Mutating a nanobody against a bacterial RidA family protein

Target, a bacterial RidA family protein: MRTVQPSEQPQPKGHYSPGVEHNGLIYVSGQLPMSLDSREPFTGDIGGQTELALRNVEAVLRAAGSGLDHVLQMTIYVSDMEMWDAVNKKYAEVMGEHRPARAIVPVKDLHFGTKIEIHAIAALKS

Starting nanobody, numbered sequentially rather than by an antibody scheme: QVQLQESGGGLVQPGGSLRLSCAASGFPFSKHSMSWVRQAPGEGREWVSSILGKPGLTFYAKSVKGRFTIARDNVKNTLYLLMDSLKSDDTAVYYCAKLNVDGYKVSFSWGQGTQVTVSS

Predicted structure:
Amino acid sequence: MRTVQPSEQPQPKGHYSPGVEHNGLIYVSGQLPMSLDSREPFTGDIGGQTELALRNVEAVLRAAGSGLDHVLQMTIYVSDMEMWDAVNKKYAEVMGEHRPARAIVPVKDLHFGTKIEIHAIAALKS
Amino acid sequence: QVQLQESGGGLVQPGGSLRLSCAASGFPFSKHSMSWVRQAPGEGREWVSSILGKPGLTFYAKSVKGRFTIARDNVKNTLYLLMDSLKSDDTAVYYCAKLNVDGYKVSFSWGQGTQVTVSS
């Protein structure tokens, strides 16, 4: 078992790792729409937040030697289900032809006033 | 102390162009995301565009996408908004904004704003 962290990301201040790799699987901690280096939230439109959260998942996967095309499962937390269509549209644009298992789940407030958080489990590249 | 000073606003005809500038000091500019926000008379503030510090990704409100371009010069610590194909409903005070994060709390540092008026 090893921790996974993008080189440009500072060590998280919370009690977690950005990712954990074990037995060919990568467990990616929930990603908020944050700048990777400065850890600043992007609080603009939901489409941009979705894209940035997915790129943050991708950054963790790339640090482990994998990518979004190897994601097995996505769990997407949204602060309001009214955003489902906008989230799904941007998600499809970023993920392209890859269709992992997925759930979109409404929650109450997310940190920093952000509207989306994304959990992922992926496979290592063979 | 964070300081933000906008300039470059003015009166312009519909279809015209302007370039707004924001001189920034008091923080490590190149590492921080920056935004433009506008406020029309009698309206709340409307997010216009953001540029991340790293990677330098850009995001635009639907109402300005394809017409406005956000840019930054990390050597001069200056944020820009290039506005093309201006319309009367782009008339507003435009603010440069820096997000502040303190623990889990967020706030914004704002400039004084620059007026953009689009009229025939």

All structures and outcomes here are computed rather than measured, so experiments might show something different.

1. Problem: Would the Lys98→Ile/Gly103→Asp mutant outcompete the starting nanobody for the target? Solution: No, it is predicted to lose. In the binder's CDR3 loop, Lys98 has no steady target contact and Gly103 only grazes target Phe112. The mutant cannot be placed reliably on the target, and those sparse contacts do not explain why.

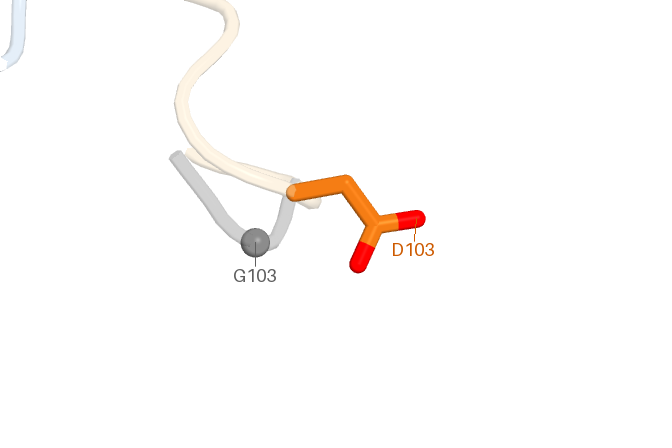
Gly103→Asp, with the old side chain gray and the new one orange; target residues, blue in other close-ups, are too distant to appear. Throughout, dashed lines are the polar contacts of just the one model drawn; the text goes by what most predictions agree on, which may be fewer bonds.

2. Problem: How does Ser33→Lys/Tyr104→His fare against the starting design? Solution: It fares worse in the prediction. Binder Ser33 makes a backbone hydrogen bond to target Glu40, while binder Tyr104 rests against target His111 and Phe112. No dependable binding geometry emerges for the mutant, so either mutation could be responsible.

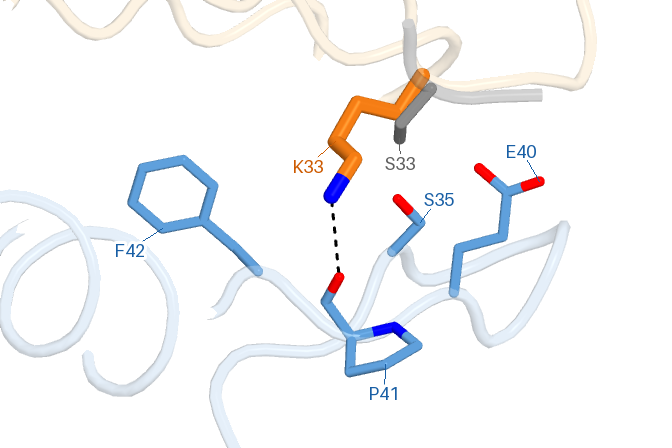
Ser33→Lys beside target Ser35, Glu40, Pro41 and Phe42.

3. Problem: What does Phe59→Ile/Lys98→His do to the starting design's affinity? Solution: It lowers the predicted affinity. Binder Phe59, in CDR2, lies against target Phe42 and Gly48, whereas binder Lys98 has no steady partner. Losing the aromatic ring may cost useful packing, but the mutant's placement is uncertain and neither mutation is tested alone.

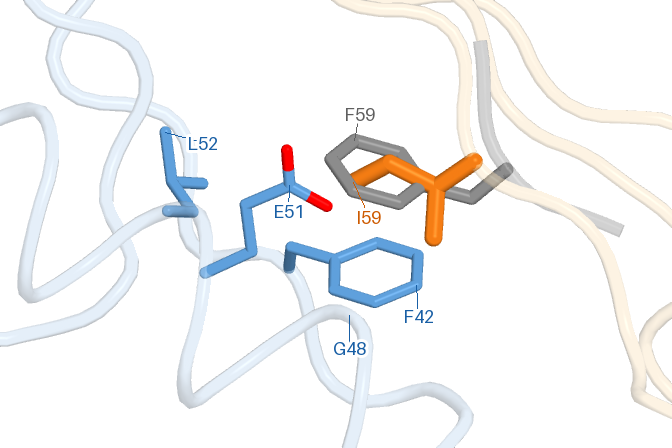
Phe59→Ile beside target Phe42, Gly48, Glu51 and Leu52.

4. Problem: Does Ser33→Tyr/Leu52→Ser strengthen or weaken the starting complex? Solution: It weakens the modelled complex. Originally, binder Ser33 has its backbone hydrogen bond to target Glu40, and the binder's Leu52 meets the target's own Leu52. Small, polar serine would plausibly give up that hydrophobic contact, though there is no reliable mutant structure to confirm this.

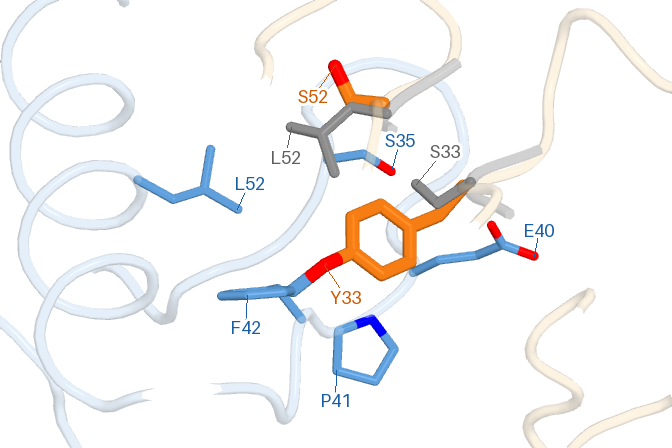
Ser33→Tyr/Leu52→Ser with target Ser35, Glu40, Pro41, Phe42 and Leu52.

5. Problem: Should His32→Tyr/Leu99→Trp bind worse than the starting design? Solution: Yes, worse binding is expected. Binder His32, in CDR1, touches and hydrogen-bonds to target Glu40, and binder Leu99 sits against target Glu40 and Pro41. Two larger side chains might crowd this target loop, but the mutant's position is too uncertain to tell.

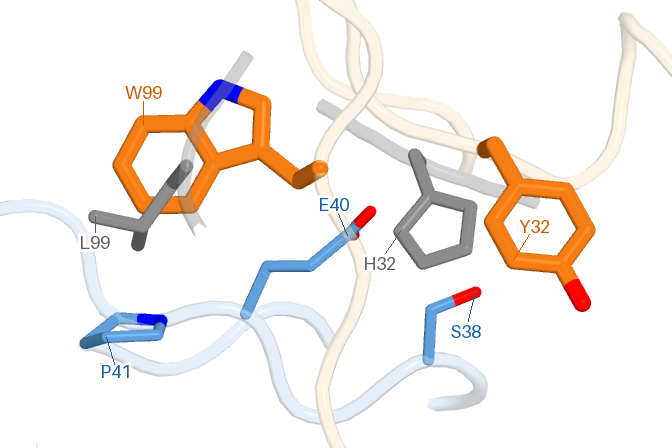
His32→Tyr/Leu99→Trp near target Ser38, Glu40 and Pro41.

6. Problem: Would Phe29→Val/Phe108→Thr outcompete the starting design? Solution: Plausibly not; they are predicted to be evenly matched. Binder position 29 has no steady target contact with either side chain, and position 108 gives up only a glancing touch on target Thr43. Elsewhere, binder Ser33 gains packing against target Glu40 while binder Val101 loses it against target Pro41. Neither ring seems central to binding, and the starting design stays.

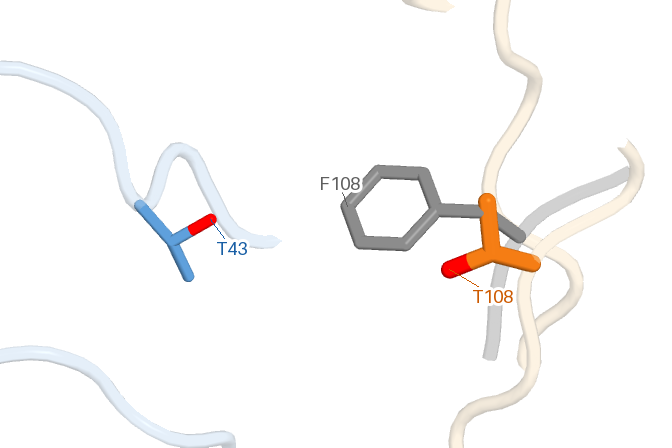
Phe108→Thr near target Thr43.

7. Problem: How does His32→Arg/Ser33→Gln fare against the starting design? Solution: It is predicted to fare better. Binder Arg32 forms a salt bridge with target Glu40, where histidine offered a hydrogen bond. Binder Gln33 keeps the backbone hydrogen bond to that glutamate, adds one to the backbone of target Pro41 and leans on target Phe42. Complementary charge and longer polar reach may both help. Both mutations are carried forward in the best design so far.

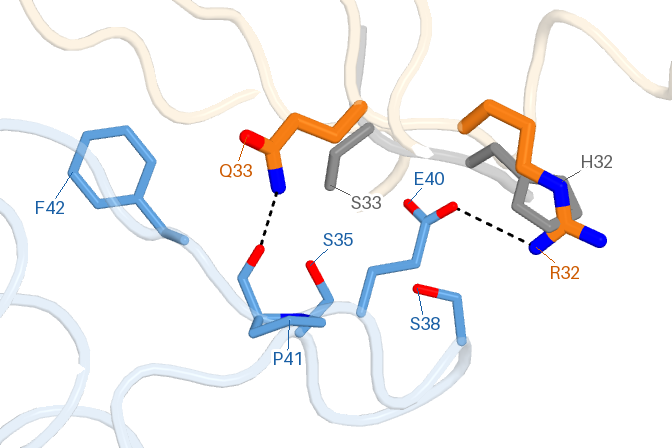
His32→Arg/Ser33→Gln with target Ser35, Ser38, Glu40, Pro41 and Phe42.

8. Problem: What does Gln33→Ile/Leu52→Ser/Tyr104→Arg do to the affinity of the best design so far? Solution: It lowers the computed affinity. Binder Ile33 touches target Ser35, Glu40 and Phe42 and retains the backbone bond to Glu40, but lacks glutamine's hydrogen bond to target Pro41. Binder Ser52 loses target Leu52 and merely brushes Ser35, while binder Arg104 hardly reaches target His111 and Phe112. New contacts from binder Lys31, Arg32 and Pro55 apparently do not compensate.

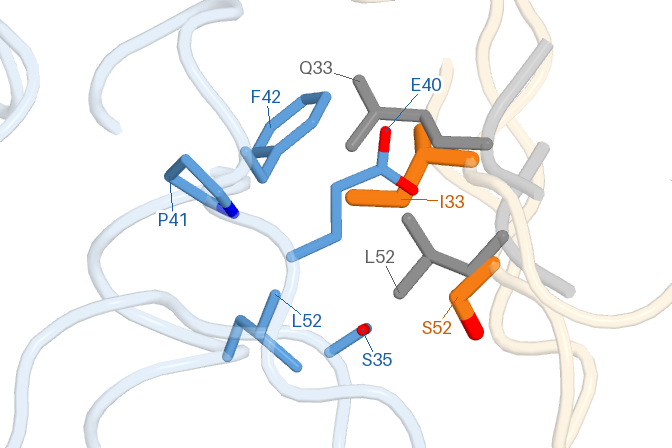
Gln33→Ile/Leu52→Ser with target Ser35, Glu40, Pro41, Phe42 and Leu52.

9. Problem: Does Leu52→Gln/Tyr104→Phe strengthen or weaken the complex? Solution: It is predicted to weaken it greatly relative to the best design so far. The binder leucine that meets target Leu52 becomes polar, and the ring against target His111 and Phe112 loses its hydroxyl. Either could matter, and the mutant has no trustworthy placement to separate them.

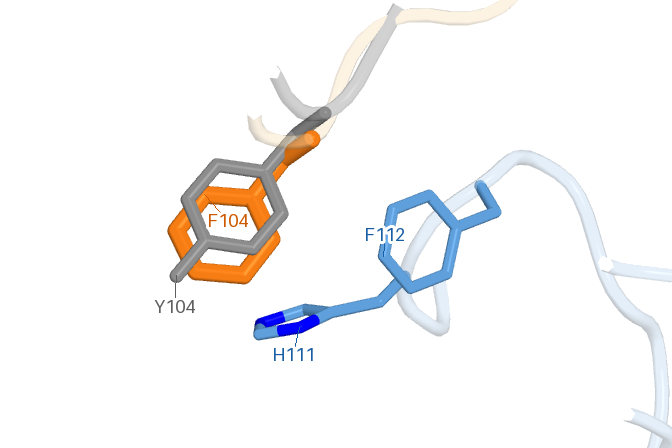
Tyr104→Phe beside target His111 and Phe112.

10. Problem: Should Ser50→Pro/Val101→Leu bind worse than the best design so far? Solution: Yes, according to the prediction. Binder position 50 still touches target Phe42, and position 101 still touches target Pro41 and Phe112. However, the binder's framework Trp47 loses target Phe42 and Asp45, even as binder Leu52 gains target Ser35. The cost may therefore be indirect, perhaps from proline constraining the nearby backbone.

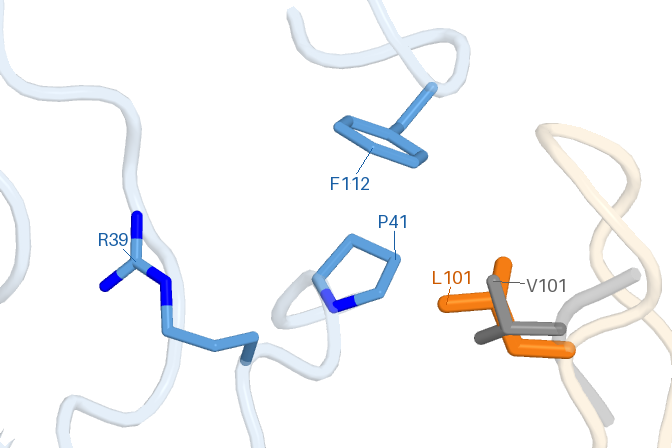
Val101→Leu near target Arg39, Pro41 and Phe112.

11. Problem: Would Lys54→Arg/Leu99→Val/Lys105→Thr outcompete the best design so far? Solution: Yes, it is predicted to win. Binder Lys54 simply rests against target Asp37, whereas Arg54 forms a salt bridge with it and reaches target Glu8. Binder Val99 keeps target Glu40 but releases Pro41, and binder Arg32 gains packing on Glu40. Binder position 105 has no steady contact either way. The salt bridge is a plausible contributor, though no mutation is isolated, and all three are kept.

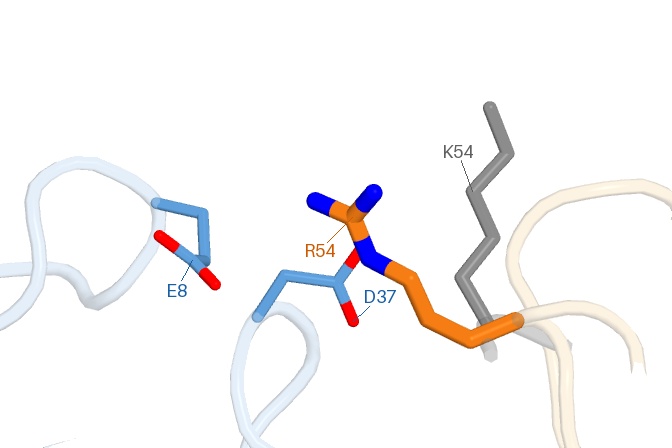
Lys54→Arg with target Glu8 and Asp37.

12. Problem: How does Met34→Val/Tyr104→Asp fare against the best design so far? Solution: It fares better in the model. Binder position 104 trades packing against target His111 and Phe112 for a hydrogen bond to His111, while position 34 remains without a steady contact. Binder Lys98 gains a salt bridge with target Glu40, and binder Arg54 leaves target Glu8. A small rearrangement of CDR3 may allow the new polar pairings. Both mutations are carried forward.

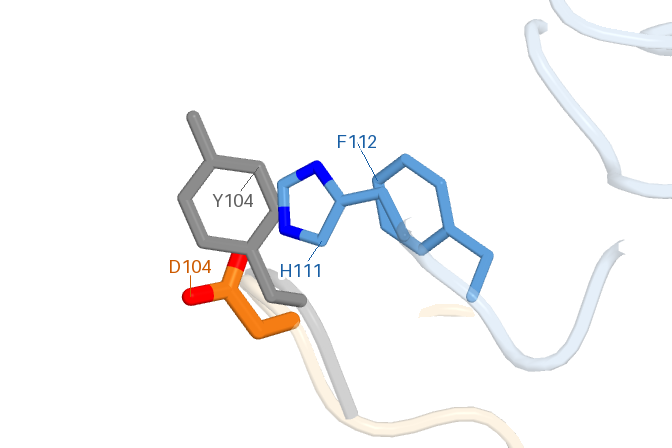
Tyr104→Asp beside target His111 and Phe112.

13. Problem: What does Arg32→Tyr/Val99→Phe do to the affinity of the best design so far? Solution: Predicted affinity falls sharply. Binder Arg32 lies against target Ser38 and forms a salt bridge with target Glu40, which binder Val99 also touches. The mutant cannot be positioned with confidence, but lost charge and added bulk are reasonable suspects, echoing the aromatic pair in mutant 5.

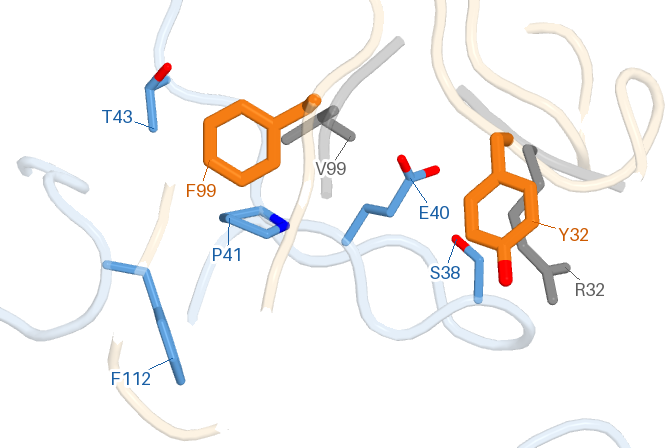
Arg32→Tyr/Val99→Phe with target Ser38, Glu40, Pro41, Thr43 and Phe112.

14. Problem: Does Arg32→Ile/Val106→Ala strengthen or weaken the complex? Solution: The modelled complex is much weaker than with the best design so far. Binder Ile32 touches target Glu40 but cannot pair with its charge, and binder Ala106 keeps target Phe112 while losing Pro41. The links from binder Lys98 to target Glu40 and binder Asp104 to target His111 also vanish, suggesting that these contacts depend on one another.

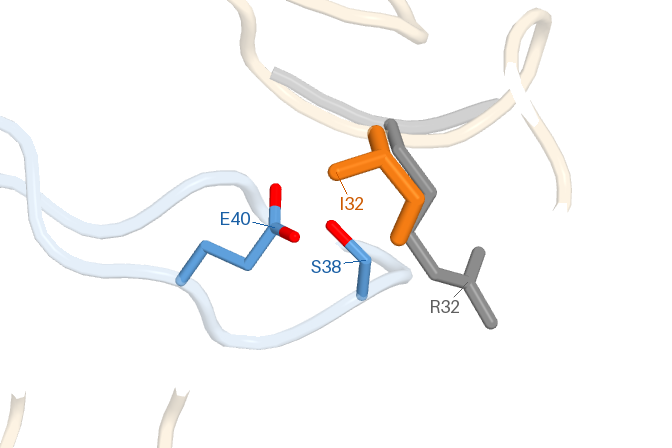
Arg32→Ile beside target Ser38 and Glu40.

15. Problem: Should Leu57→Ile/Phe59→Asn bind worse than the best design so far? Solution: Yes, it is expected to bind far worse. Binder Phe59 spans target Phe42, Gly48 and Glu51, but Asn59 reaches only Phe42. Binder position 57 loses a faint touch on target Leu52, and binder Trp47 loses target Phe42. New hydrogen bonds from binder Gln33 and Ser50 to target Thr43 apparently cannot replace this packing, even with binder Lys65 no longer near the like-charged target Lys90.

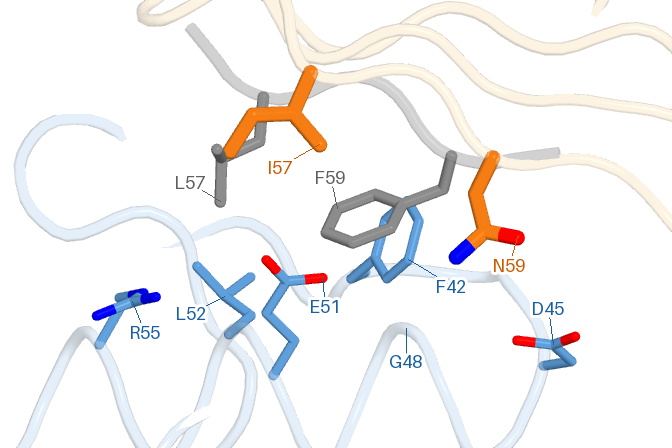
Leu57→Ile/Phe59→Asn with target residues including Phe42, Gly48, Glu51 and Leu52.

16. Problem: Would Val34→Met/Val99→Leu, which restores two starting residues, outcompete the best design so far? Solution: No, it is predicted to lose. Binder Leu99 regains target Pro41, and position 34 still has no steady contact. However, binder Lys98 loses its salt bridge with target Glu40, and binder Val106 loses target Pro41. One or both valines may leave their neighbours better placed.

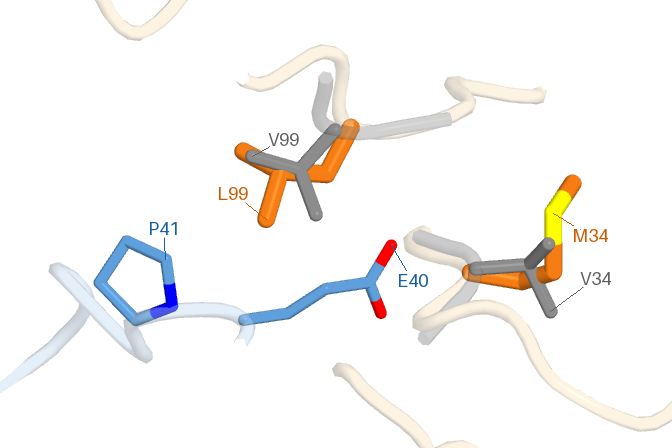
Val34→Met/Val99→Leu with target Glu40 and Pro41.

17. Problem: How does Phe59→Ile/Asp104→Ser fare against the best design so far? Solution: It fares far worse in the prediction. Binder Ile59 keeps target Phe42 and Gly48 but loses Glu51, while binder Ser104 preserves the hydrogen bond to target His111. So small a contact change does not explain so large a drop; the missing ring or negative charge may matter.

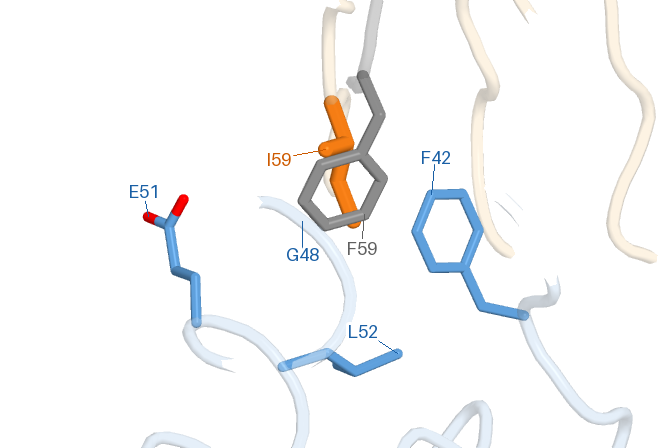
Phe59→Ile with target Phe42, Gly48, Glu51 and Leu52.

18. Problem: What does Arg54→Asn/Val99→Arg do to the affinity of the best design so far? Solution: It greatly lowers the expected affinity. At this stage, binder Arg54 shares a backbone-to-backbone hydrogen bond with target Leu36 and rests on Asp37, while binder Val99 touches target Glu40. No reliable arrangement emerges for the mutant. Asparagine may be too short at 54, or arginine too large at 99 despite the nearby negative charge.

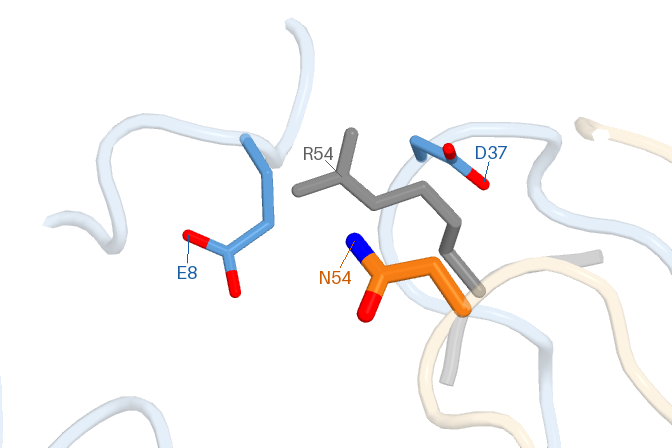
Arg54→Asn near target Glu8 and Asp37.

The best design overall is mutant 12, which carries His32→Arg/Ser33→Gln/Met34→Val/Lys54→Arg/Leu99→Val/Tyr104→Asp/Lys105→Thr. It is predicted to bind far better than the start, with a confidently modelled interface.

Final sequence: QVQLQESGGGLVQPGGSLRLSCAASGFPFSKRQVSWVRQAPGEGREWVSSILGRPGLTFYAKSVKGRFTIARDNVKNTLYLLMDSLKSDDTAVYYCAKVNVDGDTVSFSWGQGTQVTVSS

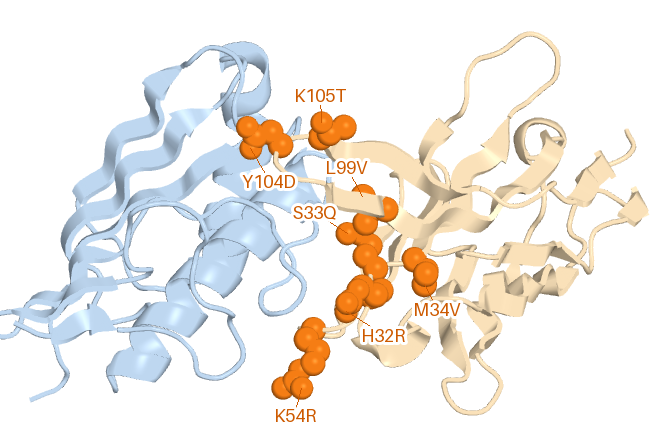
The whole final complex, with the target pale blue, the binder pale orange and side chains that differ from the start as orange spheres.

The predictions favor a binder that meets the target loop around Glu40 with positive charge and hydrogen bonds. Binder Arg32 and Lys98 form salt bridges with that glutamate, Gln33 reaches the backbone of target Pro41, and a compact Val99 sits alongside. Arginine is favored at binder position 54, beside target Leu36 and Asp37, although its salt bridge does not persist in the final design.

Around this polar centre, the predictions favor hydrophobic packing: binder Trp47 and Phe59 against target Phe42, binder Leu52 against target Leu52, and binder Val101 and Val106 against target Pro41, with Val106 also covering target Phe112. At binder position 104, they favor an aspartate that hydrogen-bonds to target His111.

They disfavor replacing binder Arg32 with an uncharged residue, enlarging position 99, making position 52 polar or removing the ring at 59. Because every mutant combines mutations, each of these preferences for a single position remains an inference.